The target is a Mor transcription activator domain-containing protein from Lewinellaceae: MSDYRKHLVDQFENFLAEEYQQYCSRHETPESLQGIITYIVDRNLIPEMNIKKYTILKEFGPVYEGNNHHKTSAVEVLADRYNLSKRTIWGIIKYYSAQADK

The starting design is an 86-residue minibinder: NEKEELMELIEEARDEIDEVEEEAGDDESVKEAREALDAAEAALEEIIEMDDDDDEELEEFLISILIIFLVLIKFLLRLIKRRAAA

In silico complex, binder last:
């Protein structure tokens, strides 16, 4: 019953929460969900590309609709917005399209 | 296996959220925790529906998303418990 992922989640959260609490105390700011997410990002604890991938996947639908349902236009918008190549955006969307076709 | 371990992590988080909600009644942070759980469940559902083949990068991405949300849930529950104790 070894659960490496459970141990990882528990330890990571424990140390992160303690460090974040001290940071908030020093800066006299309340702890919050948005605050700890910003803290994680500022410390580079999550690869920036993963954040971009998640966000692009969530934004594709609305951007696609806002661009007359033209995938190429939506890809150009997202590539410019996140400073990524169109090829990279197409690669990300390709996975999302496969899942949406369920 | 790995999918079963991820399922157990999500069910444990769900139980913890339910327990904290009964004790603390903090709607704002509990709502945020349940939204994070919904996101983690969505990622797991996608992982389970994956067969094999060329989706290793997607699987790793989805697992990382799931883990991040689990961490955020545990953090939110920590905050709720701290407020309730104060």
């Amino acid at each position: 019953m070894s659960d490496y992922r459970k141990h990882l989640v528990d330890q990571f959260e424990n140390f992160l929460a303690e460090e974040y609490q001290q940071y908030c105390s020093r800066h006299e700011t309340p702890e919050s969900l948005q605050g700890i997410i910003t803290y994680i990002v500022d410390r580079n604890l999550i690869p920036e590309m993963n954040i971009k991938k998640y966000t692009i996947l969530k934004e594709f639908g609305p951007v696609y609709e806002g661009n007359n349902h033209h995938k190429t236009s939506a890809v150009e918008v997202l590539a410019d917005r996140y400073n990524l190549s169109k090829r990279t955006i197409w690669g990300i969307i390709k996975y999302y399209s496969a899942q949406a076709d369920k | 296996n790995e999918k079963e371990e991820l399922m157990e992590l999500i069910e444990e988080a769900r139980d913890e959220i339910d327990e904290v909600e009964e004790e603390a009644g903090d709607d704002e942070s509990v709502k945020e925790a349940r939204e994070a759980l919904d996101a983690a469940e969505a990622a797991l559902e996608e992982i389970i529906e994956m067969d094999d083949d060329d989706d290793e990068e997607l699987e790793e991405f989805l697992i990382s998303i799931l883990i991040i949300f689990l961490v955020l849930i545990k953090f939110l529950l920590r905050l709720i418990k701290r407020r309730a104790a104060a």

The site is mostly helical. The binder's third helix lies along it, meeting target Y95, N50 and Y54 early on, then V9, F12, L33 and I36, and finally a polar edge around E13 and E31. The binder's first helix meets target R5 and K6. All structures and outcomes here come from a structural model and are plausible predictions that no experiment has checked. Each design is built on, and compared with, the incumbent, the best design so far.

## Design 1

Is binding preserved, improved, or reduced following D38K/L62F?

Prediction: Improved. Binder position 38 makes no steady contact with either side chain. Position 62, in helix 3, previously made none but now grazes target L57, and binder E12 settles against target K6. The larger ring may extend the nonpolar surface, though neither mutation is tested alone. This becomes the incumbent.

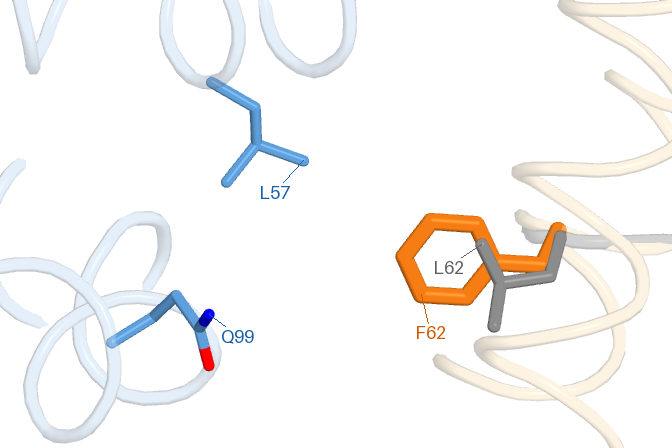
L62F near target L57 and Q99, with the old side chain gray, the new one orange and target residues blue. Throughout, dashed lines are the polar contacts of just the one model drawn; some don't hold up in repeat predictions, and the text doesn't count them.

## Design 2

Is binding enhanced by L58P/I67K/L70K/L79A?

Prediction: No, greatly diminished. The model cannot place this binder reliably. In the incumbent, L58 rests on target Y95, I67 and L70 lie by target V9, and L79 meets target E31. Proline can disrupt a helix, and the lysines put charge beside a nonpolar patch, so several causes are plausible.

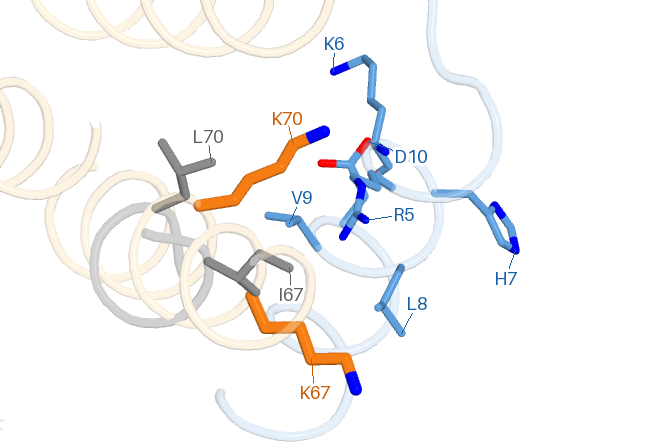
I67K/L70K laid onto the incumbent's pose, near target R5, K6 and V9.

## Design 3

Weaker or stronger: the binder with E5T/L70W/R78N/L79N?

Prediction: Much weaker. No dependable arrangement emerges. Binder R78 had paired with target E13 and hydrogen-bonded to N14, and asparagine lacks its charge and reach. The binder's contacts from E5 to target M1 and S2, L70 to V9, and L79 to E31 are also at stake, so blame cannot be assigned.

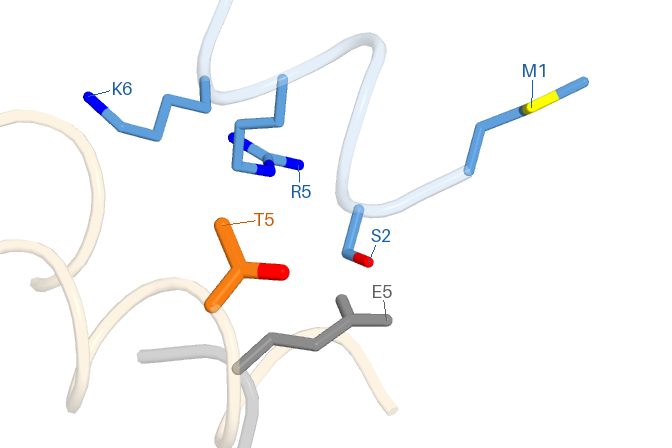
E5T beside target M1, S2, R5 and K6.

## Design 4

Does E12K/F61Y/F62L/L72A hurt or help binding?

Prediction: Hurts badly. How the chains meet is uncertain. Alanine probably cannot fill the space binder L72 occupied against target L33 and I37. The design also adds a hydroxyl to a ring nestled among target N50, K53, Y54 and L57, reverts position 62, and reverses a charge paired with target K6.

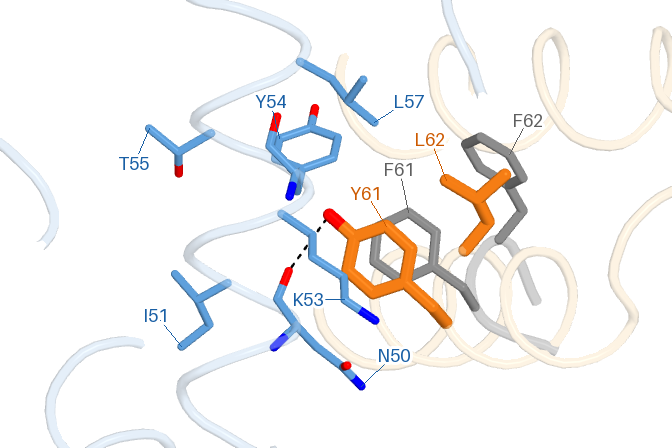
F61Y/F62L near target N50, K53, Y54 and L57.

## Design 5

Should we prioritize making E57D/F69S/K74R/R78Q?

Prediction: No, deprioritize it; binding falls sharply. The model finds no convincing complex. Serine removes the ring that lay on target Y54, and glutamine cannot keep binder R78's salt bridge to target E13. These seem likelier causes than the charge-preserving swaps at binder E57 and K74, near target K53 and D10 respectively.

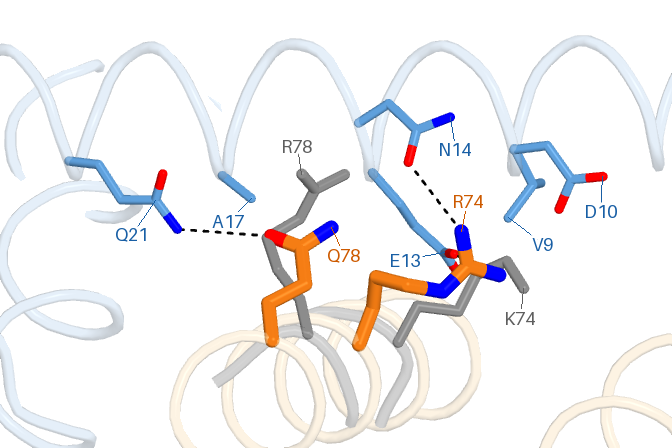
K74R/R78Q near target D10, E13, N14 and A17.

## Design 6

Does E5R/E57D preserve, improve, or reduce binding?

Prediction: Preserved. Binder position 5, in helix 1, formerly lay on target M1 and S2; arginine hydrogen-bonds to S2 and pairs with D3. Binder D57 loses a glancing contact with target K53. A new salt bridge at the rim need not pay, perhaps because water competes for it. The incumbent stays.

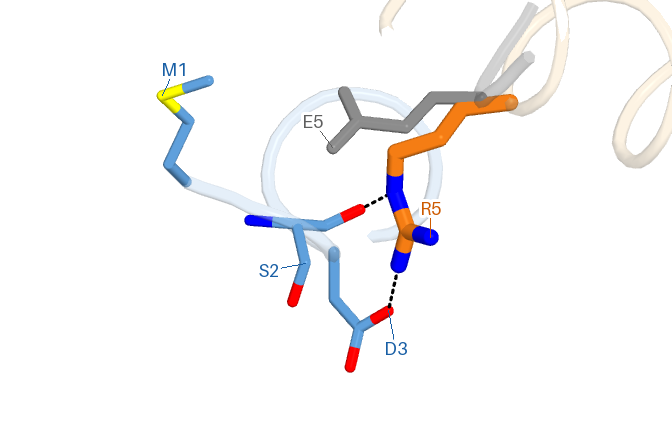
E5R beside target M1, S2 and D3.

## Design 7

Does the E2D/E12K variant enhance binding?

Prediction: No, essentially unaltered. Binder D2 keeps the salt bridge to target R5 with less packing, while binder K12 still touches target K6 but cannot pair with it. That pairing looks dispensable, suggesting that design 4's trouble lay elsewhere.

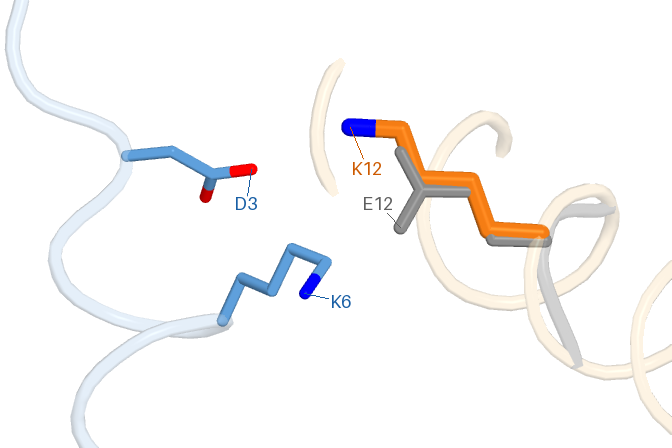
E12K near target D3 and K6.

## Design 8

Weaker or stronger: the binder with F75Y?

Prediction: Neither. The ring, late in helix 3, keeps target Y20 and I36, trades S32 for A17, and gains a hydrogen bond to E31. The bond may only repay the cost of taking the hydroxyl out of water. The mutation is not kept.

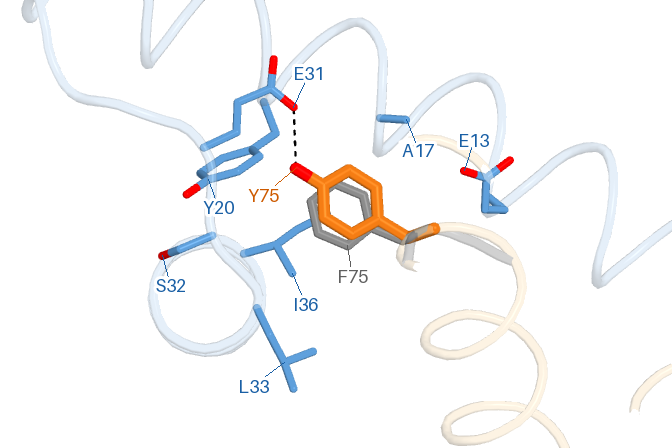
F75Y among target A17, Y20, E31, S32 and I36.

## Design 9

Does R82L hurt or help binding?

Prediction: Hurts considerably. Binder R82, near the end of helix 3, formed a salt bridge with target E31, whereas leucine only brushes target Q21. This lone mutation suggests that the charge pair anchors the helix end.

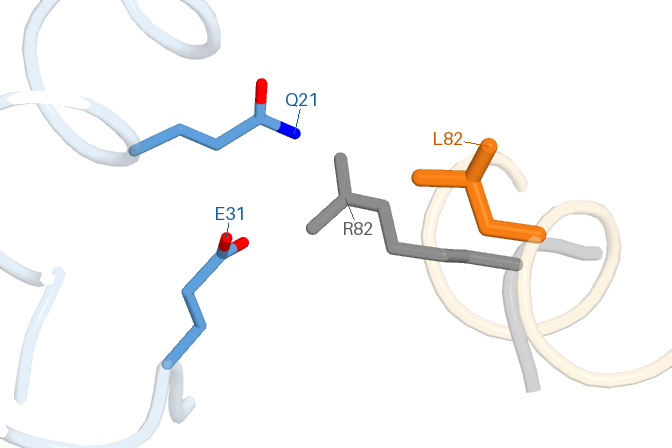
R82L near target Q21 and E31.

## Design 10

Is I68L/V71F worth prioritizing?

Prediction: No; binding falls steeply. Binder position 68 still meets target I46. At 71, valine sat against target V9, F12 and E13; phenylalanine leaves V9 and reaches L16, I36 and I40. Binder L70 and K74 also lose target V9, so the bulky ring may lever the helix away despite touching more residues.

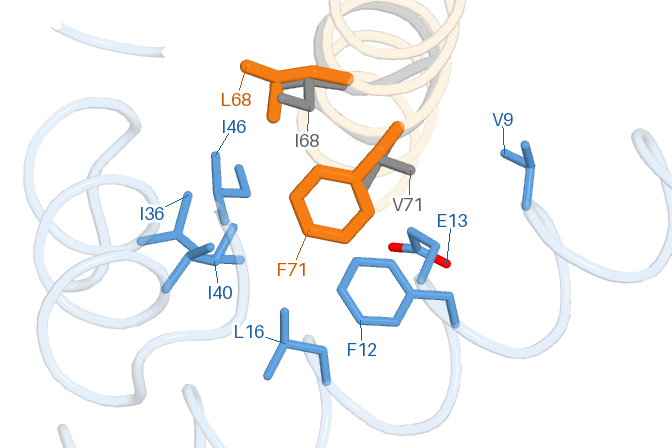
I68L/V71F among target V9, F12, L16, I36, I40 and I46.

## Design 11

Is binding preserved, improved, or reduced following L58M?

Prediction: Improved. Near the start of helix 3, leucine touched target Y95, and methionine spans both Y95 and K53. Binder M50 and D55 also engage target Y95, and binder D54 pairs with target K94. The longer, flexible side chain seems to seat the neighboring loop better. This is the new incumbent.

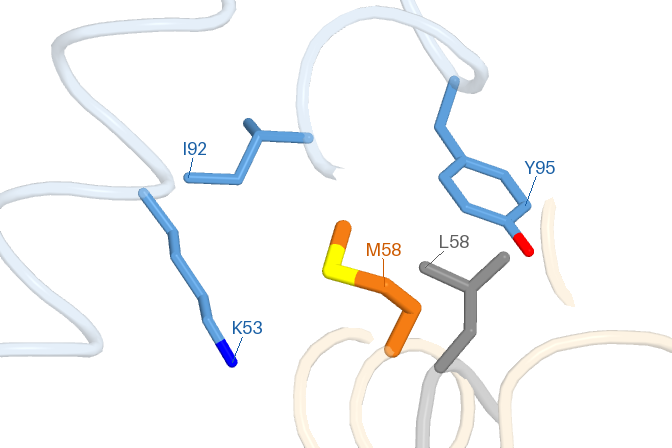
L58M among target K53, I92 and Y95.

## Design 12

Is binding enhanced by A36V/E46M/K74Q/F75Y?

Prediction: Yes, enhanced. In binder helix 2, V36 now skims target L33, and M46 rests on target Y95, which glutamate hardly reached. Binder Q74 keeps target E13, giving up V9 and the salt bridge to D10 but ending a like-charge encounter with K6. Binder Y75 again bonds to target E31, and binder D54 shifts from target K94 to Y95. F75Y was neutral alone, so the gain may come from the others or the combination. All four are carried forward.

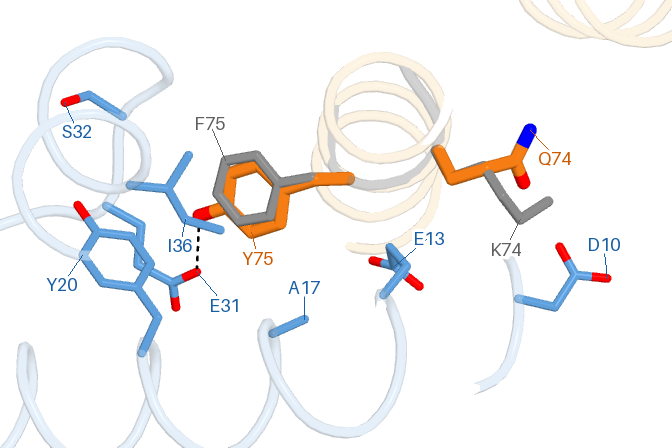
K74Q/F75Y near target D10, E13, Y20, E31 and I36.

## Design 13

Weaker or stronger: the binder with M58A/Q74A?

Prediction: Much weaker. Binder M58 lay against target K53, I92 and Y95; alanine keeps only Y95, and the binder loop's hydrogen bonds to that tyrosine vanish. Binder A74 still touches target E13, so the contacts point toward position 58 without isolating it.

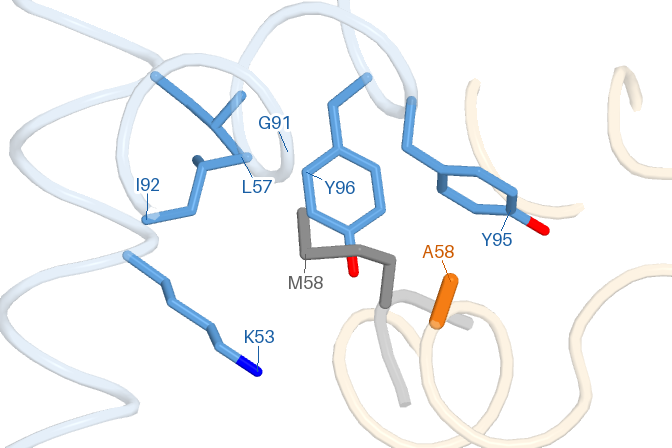
M58A near target K53, I92 and Y95.

## Design 14

Does E2Q/F61I hurt or help binding?

Prediction: Hurts. Binder Q2 reduces the salt bridge with target R5 to a hydrogen bond. Binder I61 keeps target N50 and K53 but loses Y54 and L57, probably for want of a broad ring. Binder M46 and D54 also let go of target Y95.

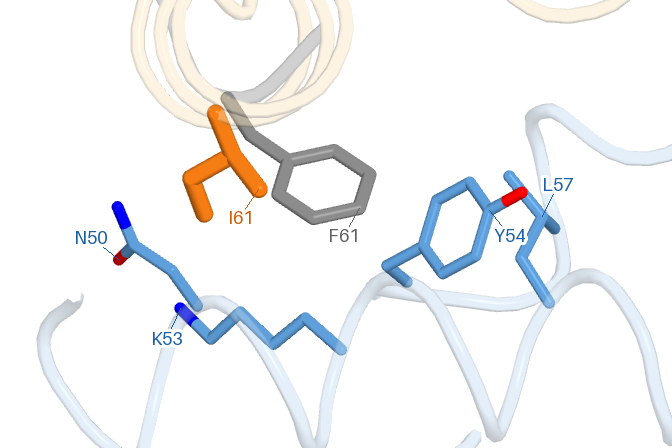
F61I among target N50, K53, Y54 and L57.

## Design 15

Should we put M58I/Q74N high on the list to make?

Prediction: No; binding falls. Binder I58 retains target Y95 but loses K53 and I92, and binder D55 leaves the tyrosine. Binder N74 keeps target E13 and adds a hydrogen bond to D10. Like leucine and alanine, isoleucine appears to lack methionine's reach, though position 74 may contribute.

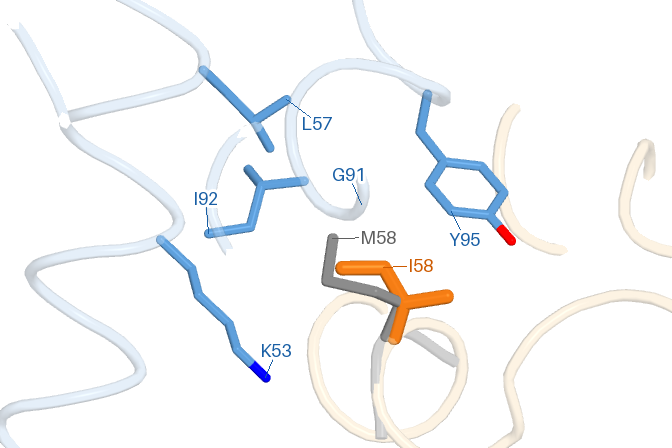
M58I near target K53, I92 and Y95.

## Design 16

Does Y75Q preserve, improve, or reduce binding?

Prediction: Greatly reduced. Glutamine keeps target A17 and I36 and hydrogen-bonds to E13, but loses Y20 and the bond to E31. Since phenylalanine and tyrosine fared alike here, the ring is probably what matters.

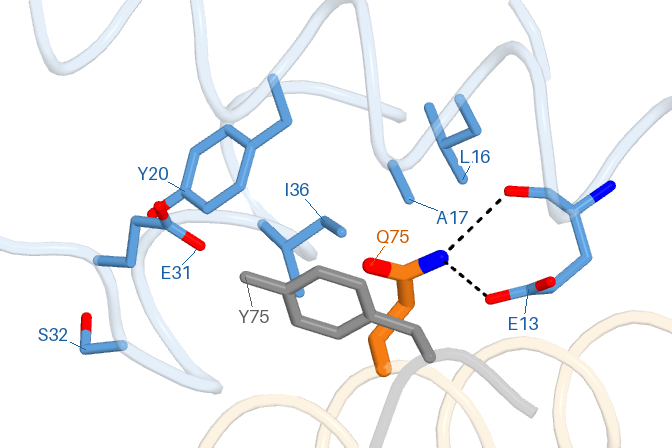
Y75Q among target E13, A17, Y20, E31 and I36.

## Design 17

Is binding enhanced by E16R?

Prediction: No, essentially unaltered. Binder E16, in helix 1, only grazed target K6, and arginine makes no lasting contact. New hydrogen bonds from binder Q74 and R83 bring no clear gain, and the incumbent stays.

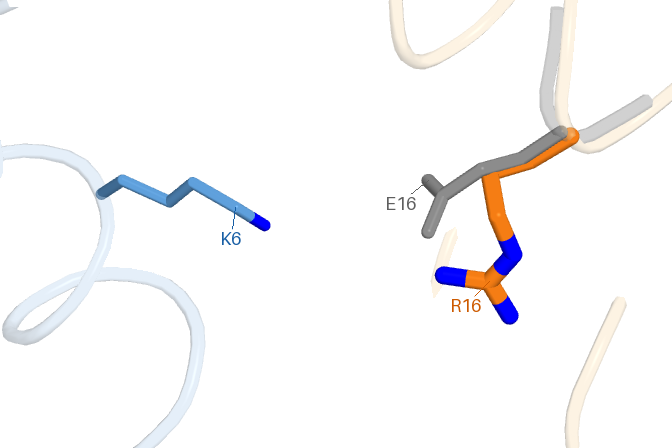
E16R near target K6.

## What the target wants

The best overall is design 12, carrying A36V/D38K/E46M/L58M/L62F/K74Q/F75Y and predicted to bind far better than the start: NEKEELMELIEEARDEIDEVEEEAGDDESVKEAREVLKAAEAALEMIIEMDDDDDEEMEEFFISILIIFLVLIQYLLRLIKRRAAA

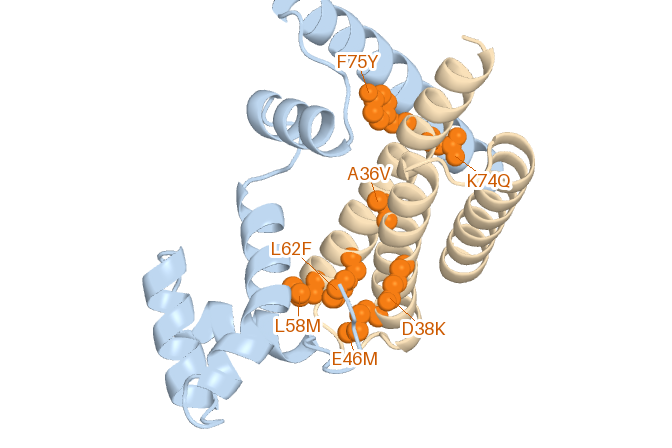
The final complex, with the target pale blue, the binder pale orange and side chains that differ from the start as orange spheres.

The predictions favor a largely nonpolar third helix with charged contacts at its far end. The clearest preferences on the binder are methionine at 58, reaching target K53, I92 and Y95; an aromatic ring at 75, against target Y20 and I36; and arginine at 82, paired with target E31.

Evidence from combined mutations also favors keeping binder F61 and F69 on target Y54, a compact V71 by target F12, L72 on target L33 and I37, and R78 paired with target E13. Binder M46, F62 and the intervening loop complete the cover over target Y95.

Charge reversals at binder positions 5, 12 and 16 are predicted to matter little. The model argues against shortening the side chain at 58, adding bulk at 71, stripping charge from 82, or trading aromatic packing for polar contacts.